# Reading the interface of a minibinder for a bacterial aldolase

The starting design is an 89-residue helical minibinder that lays its first helix across a bacterial aldolase, with its third helix touching alongside.

Target sequence: MPYDSFPLPFNADRTSLGCWIKTPSSIAVELAARTGFGYLCLDMQHGLVTKEDLVPLLTAARPEAARTLVRVPSNETGIIGWALDAGATGVIVPMVNSAAEAQAAVAACRYSPVGIRSVGPTRAATIYGPAYVDQVIERVQCLPMIETTSALHALDDILSVEGVDAIYVGPSDLSTSLGLGPGNHDGEAPFDEALATIVAACQRHGVVPGIHANTALAVRRFEQGFKIVTIVEDLGSLNTSFAGALNEFADHQ

Starting binder: MLSEEEIEKEAREAFFKYLDDIVILIEARMRRAKLKNASPEEAKEFLDKIKNEVKEFKEKTKGNASLEEMREFLKKLRKEAEEFIEKHR

In silico complex, binder last:
Amino acid sequence: MPYDSFPLPFNADRTSLGCWIKTPSSIAVELAARTGFGYLCLDMQHGLVTKEDLVPLLTAARPEAARTLVRVPSNETGIIGWALDAGATGVIVPMVNSAAEAQAAVAACRYSPVGIRSVGPTRAATIYGPAYVDQVIERVQCLPMIETTSALHALDDILSVEGVDAIYVGPSDLSTSLGLGPGNHDGEAPFDEALATIVAACQRHGVVPGIHANTALAVRRFEQGFKIVTIVEDLGSLNTSFAGALNEFADHQ
Amino acid sequence: MLSEEEIEKEAREAFFKYLDDIVILIEARMRRAKLKNASPEEAKEFLDKIKNEVKEFKEKTKGNASLEEMREFLKKLRKEAEEFIEKHR
């Protein structure tokens, strides 16, 4: 059986549009994968995806989804290694507030001597072949989340960490940390300035900036300079469709 | 089911495909490192050197390198990239 090619890293010359997966539904993942997003992200932090769901859901994404990320629940070596051994092509690591925390996240993604990930890529090597271990340092992506004022304060230090080639902004936690409450706060100076600061710093460091967004904000996030943009969620799509169906009927009373 | 010979052949093919990407990946590392003391021409010359080494390795081994030989070659390329980056940082 032929092995799959491991995808090239995100790069600043090309925008990637993503779908966020909050439900443990292999059918939802299969449909999202066939739609043609630039990546999927399985959310173990705030989504309903558990450790036990990773292999079935990653299996359902293949072969159509080239990039399959996992947002891990925390910056811990064991769960990061598990997500990667299950075949995730990268991880999004929440609440990274310092260079030391970014270094820890990167080290969890890489094998000795440059990291601390334990060797045992059971599913990843099954899919990508025996050369998987040899490719990890260049191919597996670690995306620290920038989502607090502490991370903004440490931004240049975080972006200087070797192995941080992309980052992911969490607008709800960022806005809350700025004292604005959760959600997107476009048009409010602290929020707009924080996003501009992040993009400018990424450009100076050669790091690819990513952000959690939605369909309505996608164009604006591209115009701001983000290159990794989540534009839709499986659960949010179901909610919108169900509500829309009822609203259609109510309009004909 | 694949034989042992077929599995090893597929592993070698996957490895050589990875080598085709190595120039792109090293270039990404060089951009990331923000090389202050390398001109664009010096960087291109280095990447062309790496590309030629990959080509020569493929020709010398005729696609029949052992996994150990392939890993040693990868280690060599990575070391050259690290040395170039360190020299021109």
């Amino acid at each position: 059986m032929p092995y799959d090619s491991f995808p090239l890293p995100f790069n600043a010359d090309r925008t990637s549009l993503g779908c966020w997966i909050k439900t443990p539904s292999s059918i939802a993942v299969e449909l999202a994968a066939r739609t043609g997003f630039g990546y999927l992200c399985l959310d173990m932090q705030h989504g309903l995806v558990t450790k036990e769901d990773l292999v079935p859901l990653l299996t359902a994404a293949r072969p159509e989804a080239a990039r399959t990320l996992v947002r891990v629940p925390s910056n811990e070596t064991g769960i990061i290694g598990w997500a990667l051994d299950a075949g995730a092509t990268g991880v999004i690591v929440p609440m990274v507030n310092s260079a030391a925390e970014a270094q820890a996240a990167v080290a969890a993604c890489r094998y000795s001597p440059v990291g601390i990930r334990s060797v045992g890529p059971t599913r990843a090597a099954t899919i990508y072949g025996p050369a998987y271990v040899d490719q990890v340092i260049e191919r597996v992506q670690c995306l620290p989340m920038i989502e607090t004022t502490s991370a903004l304060h440490a931004l240049d230090d975080i972006l200087s960490v070797e192995g941080v080639d992309a980052i992911y902004v969490g607008p709800s936690d960022l806005s809350t940390s700025l004292g604005l409450g959760p959600g997107n706060h476009d048009g409010e100076a602290p929020f707009d300035e924080a996003l501009a600061t992040i993009v400018a710093a990424c450009q100076r460091h050669g790091v690819v900036p990513g952000i959690h967004a939605n369909t309505a904000l996608a164009v604006r996030r591209f115009e701001q300079g983000f290159k990794i943009v989540t534009i839709v969620e499986d659960l949010g799509s179901l909610n919108t469709s169900f509500a829309g169906a009822l609203n259609e009927f109510a309009d004909h009373q | 089911m694949l034989s042992e010979e077929e599995i090893e052949k597929e592993a070698r093919e996957a490895f050589f495909k990875y080598l085709d990407d190595i120039v792109i990946l090293i270039e990404a590392r060089m951009r990331r490192a923000k090389l202050k003391n390398a001109s664009p021409e010096e960087a291109k010359e280095f990447l062309d050197k790496i590309k030629n080494e990959v080509k020569e390795f493929k020709e010398k081994t005729k696609g029949n390198a052992s996994l150990e030989e392939m890993r040693e070659f990868l280690k060599k390329l990575r070391k050259e990239a690290e040395e170039f980056i360190e020299k021109h940082r």

All structures and binding changes here come from computer predictions of the interface, not from measurements.

Along the binder's first helix, Glu10 and Lys17 meet the target's N-terminus, while Tyr18, Asp21 and Leu25 face the target helix bearing Glu138 and Arg139. Binder Arg32 reaches the loops around target Asp165. From the third helix, Arg71 and Arg78 form salt bridges with target Asp134 and Glu138, respectively.

Each design is compared with the baseline, the best design so far. Edits are always in the binder.

## The acidic patch and the target's N-terminus

Problem: What happens when Arg78, in the third helix, changes to Lys?

Solution: The edit is predicted to impair binding. Arg78 pairs with target Glu138 and hydrogen-bonds to the backbone of target Asp134, whereas the Lys design cannot be placed reliably. Charge alone seems insufficient: lysine is shorter and lacks arginine's broad group of hydrogen-bond donors.

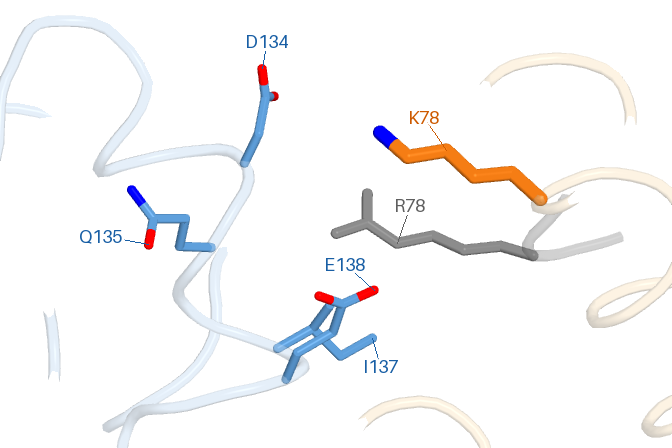
Arg78 to Lys near target Asp134 and Glu138, with the old side chain gray, the new one orange and target residues blue. The close-ups each come from a single predicted structure, whose polar contacts are dashed; the text follows the consensus of the predictions, so the two can differ.

Problem: How does a design with Leu2 to Asn, Leu25 to Pro and Arg78 to Ala fare?

Solution: It is predicted to impair binding, and its position on the target is uncertain. Leu2 only grazes the target, but Leu25 rests against target Leu8, Pro9, Glu138 and Arg139. Proline may disrupt the helix there, and alanine cannot replace Arg78's salt bridge.

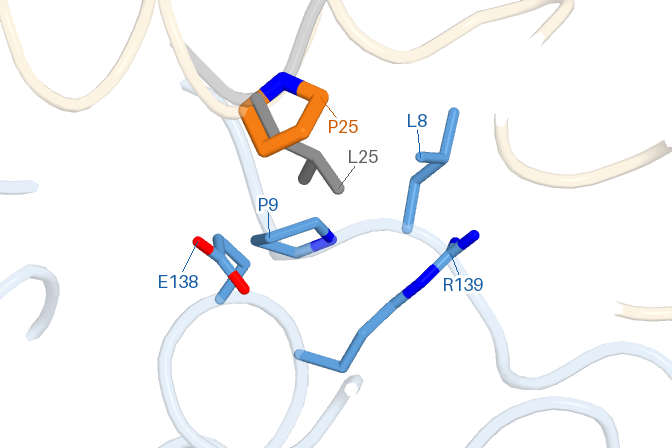
Leu25 to Pro, overlaid on the earlier design's pose, beside target Leu8, Pro9, Glu138 and Arg139.

Problem: What follows from Glu10 to Leu with Arg71 to Met?

Solution: The pair is predicted to be harmful, and no dependable binding arrangement emerges. Glu10 lies against target Met1 and Tyr3, and Arg71 pairs with target Asp134. Uncharged methionine cannot keep that salt bridge, though either edit could be responsible.

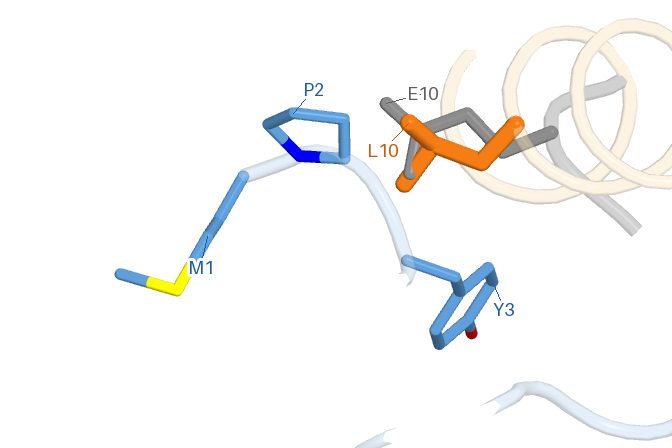
Glu10 to Leu beside target Met1, Pro2 and Tyr3.

## Along the binder's first helix

Problem: What do Ala14 to Ser and Ala28 to Leu do together?

Solution: They are predicted to improve binding greatly, and this design becomes the baseline. Neither alanine holds a consistent contact. Ser14 now sits against target Gly129 and Ala131, hydrogen-bonding to the latter's backbone, while Leu28 reaches target Pro9 and Asn11. Both plausibly fill unused space, one with a small hydroxyl and one with a nonpolar side chain. Binder Lys34 also gains contact with target Gly206.

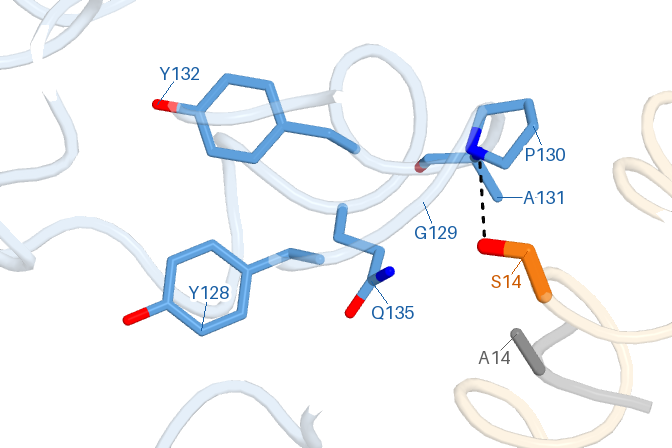
Ala14 to Ser beside target Gly129, Pro130 and Ala131.

Problem: What is the effect of Leu28 to Ala with Lys34 to Arg?

Solution: This combination is predicted to be very harmful, leaving the docking uncertain. Alanine probably gives up Leu28's reach to target Pro9 and Asn11, but the change to Lys34, in the loop touching target Gly206, may also contribute.

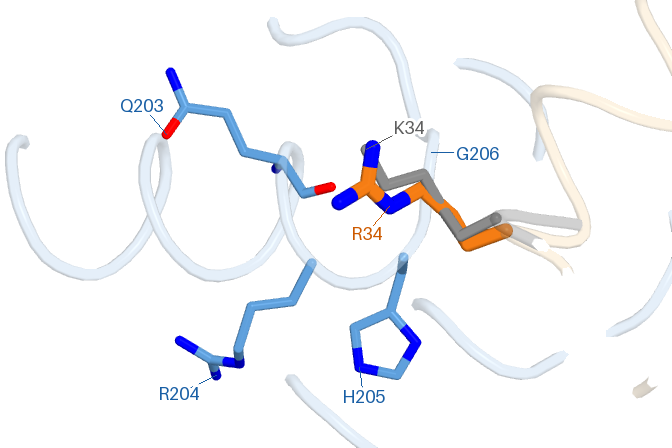
Lys34 to Arg near target Arg204, His205 and Gly206.

Problem: How does the binder respond to Asp21 to Glu and Arg32 to Asn?

Solution: These edits are predicted to impair binding severely, with no trustworthy placement. Arg32 pairs with target Asp165 and hydrogen-bonds to the backbones of target Leu159, Val161, Val164 and His205. Short, neutral asparagine is unlikely to span that site. Glu21 keeps the charge that draws Asp21 to target Arg139, but its extra length could shift the pairing.

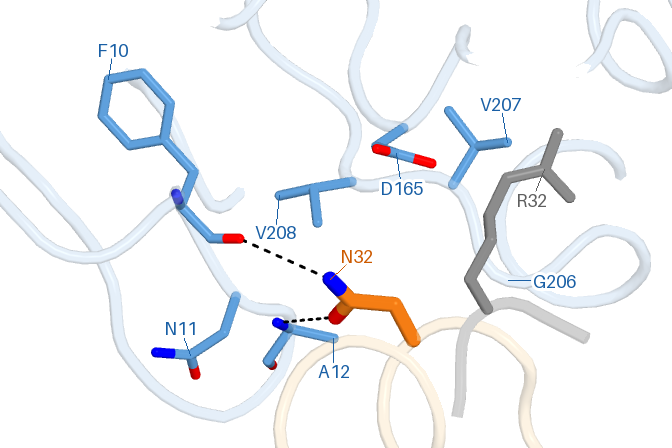
Arg32 to Asn near target Asp165, Gly206 and Val207.

Problem: What comes of Glu10 to Ile, Ala11 to Tyr and Arg71 to Leu?

Solution: The set is predicted to be strongly harmful, and how it would sit is unclear. The new side chains cannot reproduce Glu10's hydrogen bond to target Tyr3 or Arg71's salt bridge with target Asp134. Tyrosine may also crowd target Pro130, which little Ala11 already touches.

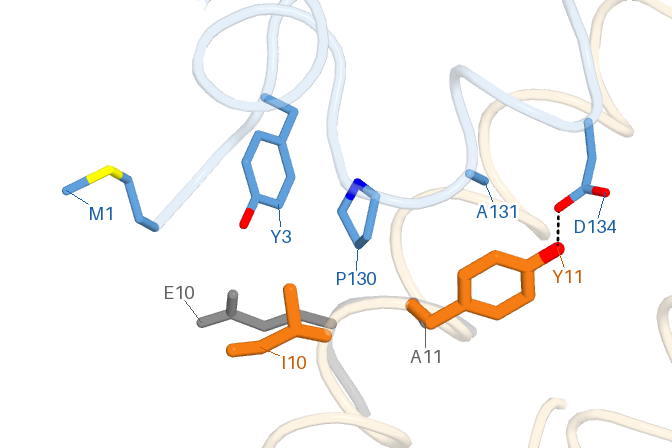
Glu10 to Ile and Ala11 to Tyr near target Tyr3 and Pro130.

Problem: How do Phe15 to Tyr and Tyr18 to His change things?

Solution: Together they are predicted to improve binding, and both join the baseline. Tyr15 keeps phenylalanine's contact with target Ala131 and Asp134 and adds a hydrogen bond to Asp134. Tyr18 touches target Gln135 and hydrogen-bonds to Glu138; His18 does both and also bonds to target Arg139. Histidine can donate and accept hydrogen bonds, which may suit these oppositely charged neighbors.

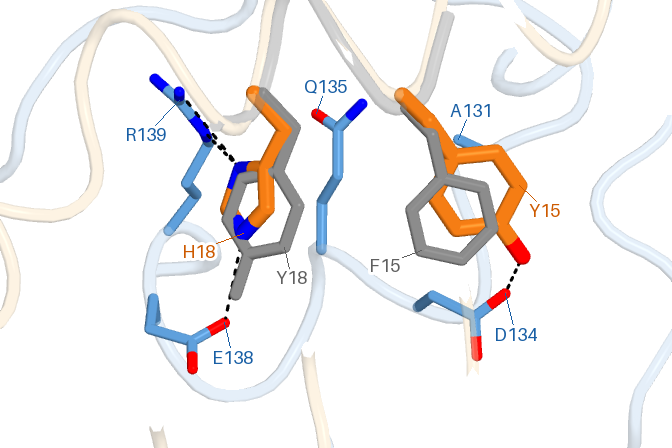
Tyr18 to His and Phe15 to Tyr beside target Asp134, Glu138 and Arg139.

Problem: What does Ile22 to Met do on its own?

Solution: It is predicted to be helpful and is carried forward. Ile22 has no lasting contact, whereas Met22 lies against target Glu138, probably because its longer, flexible chain reaches farther. The gain comes despite binder Ser14 losing its hydrogen bond to target Ala131.

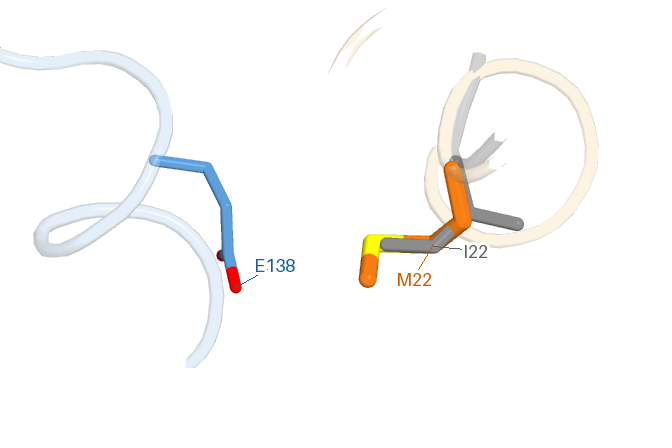
Ile22 to Met beside target Glu138.

## Target Asp134, Asp165 and their surroundings

Problem: What results from Ala11 to Arg, Arg71 to Leu and Leu74 to Phe?

Solution: The trio is predicted to impair binding sharply. Arg11 still touches target Pro130, but Leu71 merely rests against target Asp134 without a salt bridge, and Phe74 loses leucine's faint contact there. Binder Ser14 also shifts its backbone hydrogen bond from target Tyr128 to Ala131. The missing charge pair is a plausible cause, though it is not isolated.

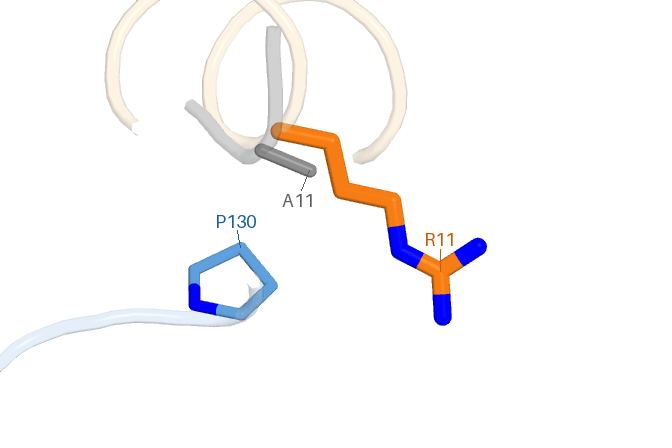
Ala11 to Arg beside target Pro130.

Problem: How does a design with Leu2 to Ala, Leu25 to Met and Arg32 to His compare?

Solution: It is predicted to be very harmful to binding. His32 trades arginine's salt bridge and backbone network for a hydrogen bond to the backbone of target Gly206, probably the main cost. Met25 also loses contact with target Leu8, while position 2 has little to lose.

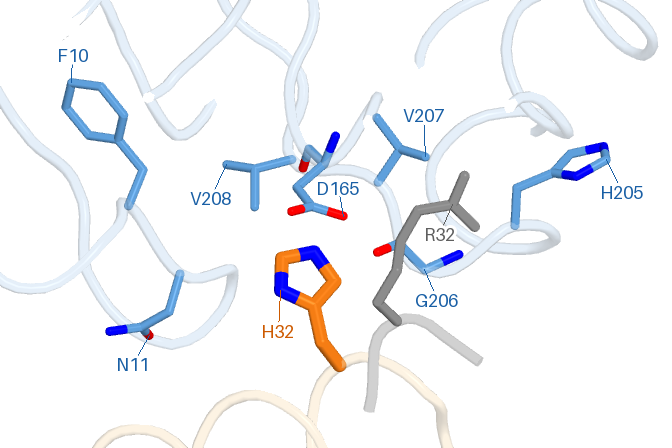
Arg32 to His near target Asp165, His205 and Gly206.

Problem: What about Arg32 to Met with Arg71 to Lys?

Solution: The edits are predicted to impair binding greatly, and the complex is too uncertain to read contacts from. Methionine is long but lacks the charge and donors that Arg32 offers around target Asp165. Lys71 remains positive, yet may not match arginine's pairing with target Asp134.

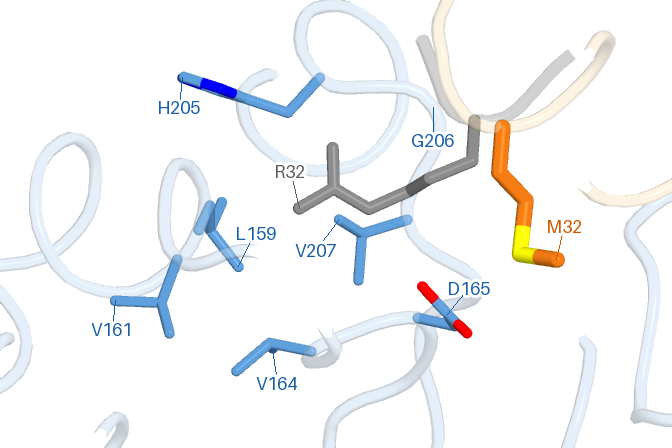
Arg32 to Met, overlaid on the earlier design's pose, near target Val161, Val164 and Asp165.

## The binder's contact face and periphery

Problem: What happens with Ser14 to Ala and His18 to Tyr?

Solution: Restoring these starting residues is predicted to be harmful. Ala14 cannot make serine's hydrogen bond to the backbone of target Tyr128. Tyr18 bonds to target Glu138 and the Asp134 backbone but loses Arg139, and binder Met22 loses contact with target Glu138. The larger ring may fit this spot less well.

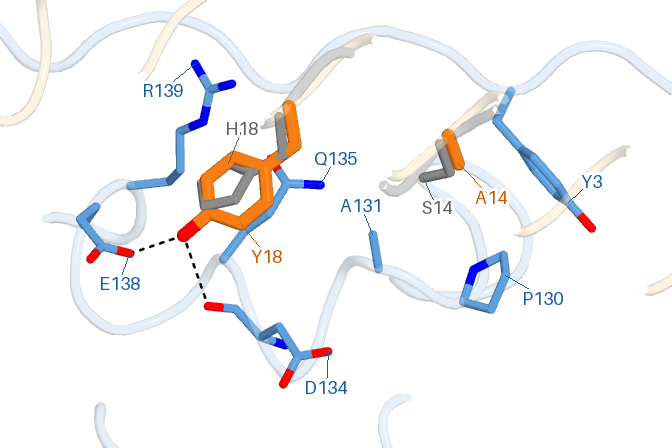
His18 to Tyr and Ser14 to Ala near target Ala131, Glu138 and Arg139.

Problem: What is the effect of Asp48 to Glu, in the second helix?

Solution: It is predicted to be harmless but no help, so the baseline stays. Neither side chain holds a contact with the target, and the charge is unchanged.

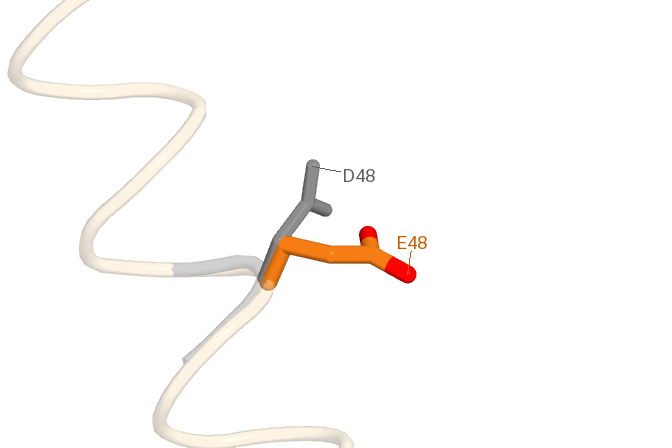
Asp48 to Glu, with no target residue close enough to draw.

Problem: How do Ser14 to Gln, His18 to Val and Arg31 to Lys fare?

Solution: They are predicted to impair binding. Gln14 bonds to the backbones of target Tyr128 and Ala131, and Lys31 preserves a salt bridge with target Asp13. Nonpolar Val18, however, keeps only the contact with target Gln135, losing the bonds to Glu138 and Arg139. That loss, along with reduced contact by binder Glu10, Ile24 and Leu28, may outweigh the gain.

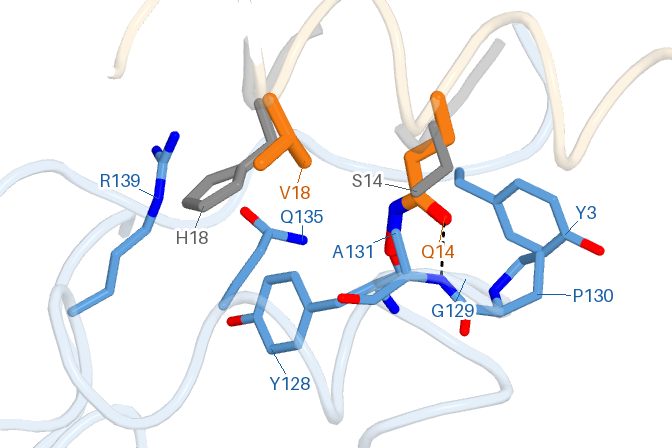
Ser14 to Gln and His18 to Val near target Tyr128, Ala131 and Gln135.

Problem: What follows from Ser14 to Glu, Leu28 to Phe and Arg78 to Lys?

Solution: This design is predicted to be strongly harmful to binding, and it sits differently on the target. Glu14 and Lys78 hold no consistent contacts, while Phe28 keeps target Pro9 but exchanges Asn11 for Glu138 and Asp165. Lys78 is already unfavorable alone, and glutamate cannot donate a hydrogen bond as serine does.

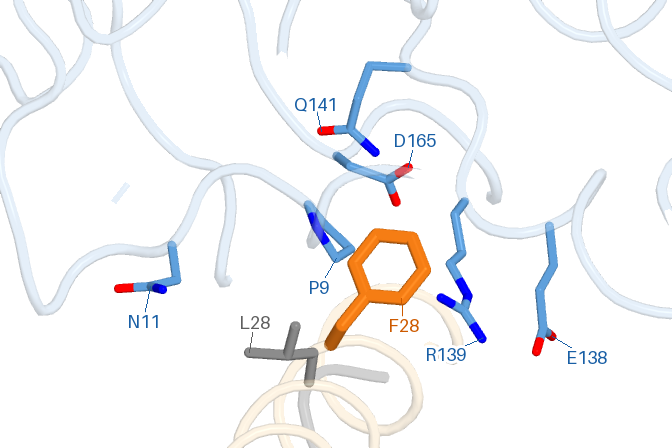
Leu28 to Phe near target Pro9, Glu138 and Asp165.

Problem: What do Ala11 to Gly, Met30 to Leu and Lys75 to Gln do?

Solution: The combination is predicted to improve binding and becomes the baseline. Gly11 only brushes target Tyr3 and Pro130, where alanine rests against Pro130. Positions 30 and 75 stay out of regular contact. The contacts do not explain this gain.

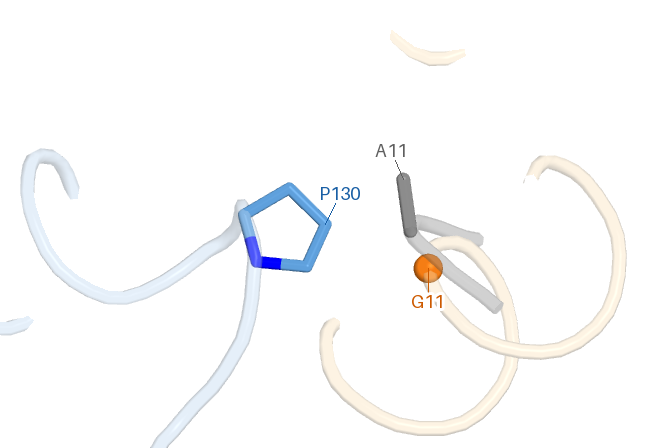
Ala11 to Gly beside target Pro130.

## What this target wants

The best design overall carries Gly11, Ser14, Tyr15, His18, Met22, Leu28, Leu30 and Gln75. It is predicted to bind far better than the start, with a confidently modelled interface.

Final binder: MLSEEEIEKEGRESYFKHLDDMVILIELRLRRAKLKNASPEEAKEFLDKIKNEVKEFKEKTKGNASLEEMREFLQKLRKEAEEFIEKHR

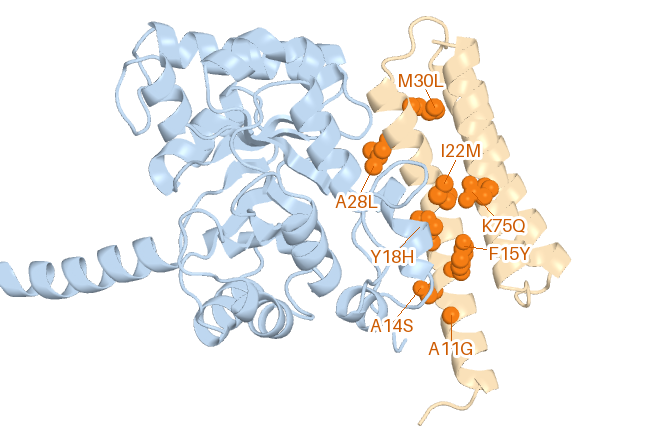
The final complex, with the target pale blue, the binder pale orange and side chains that differ from the start as orange spheres.

The predictions favor binder arginines at 32, 71 and 78, facing target Asp165, Asp134 and Glu138, respectively. Every design replacing one fares worse, although only Arg78 is changed alone.

Along the binder's first helix, they favor a small hydrogen-bond donor at 14 and polar rings at 15 and 18, with Asp21 facing target Arg139. Nonpolar contact comes from binder Met22 against target Glu138, and Leu25 and Leu28 around target Pro9. Of the retained edits, only Met22 has a benefit shown in isolation.

The predictions argue against trading the three arginines for shorter or neutral residues, even lysine. More tentatively, since these edits come in groups, they disfavor bulk at binder position 11, valine at 18, proline at 25, and alanine or phenylalanine at 28.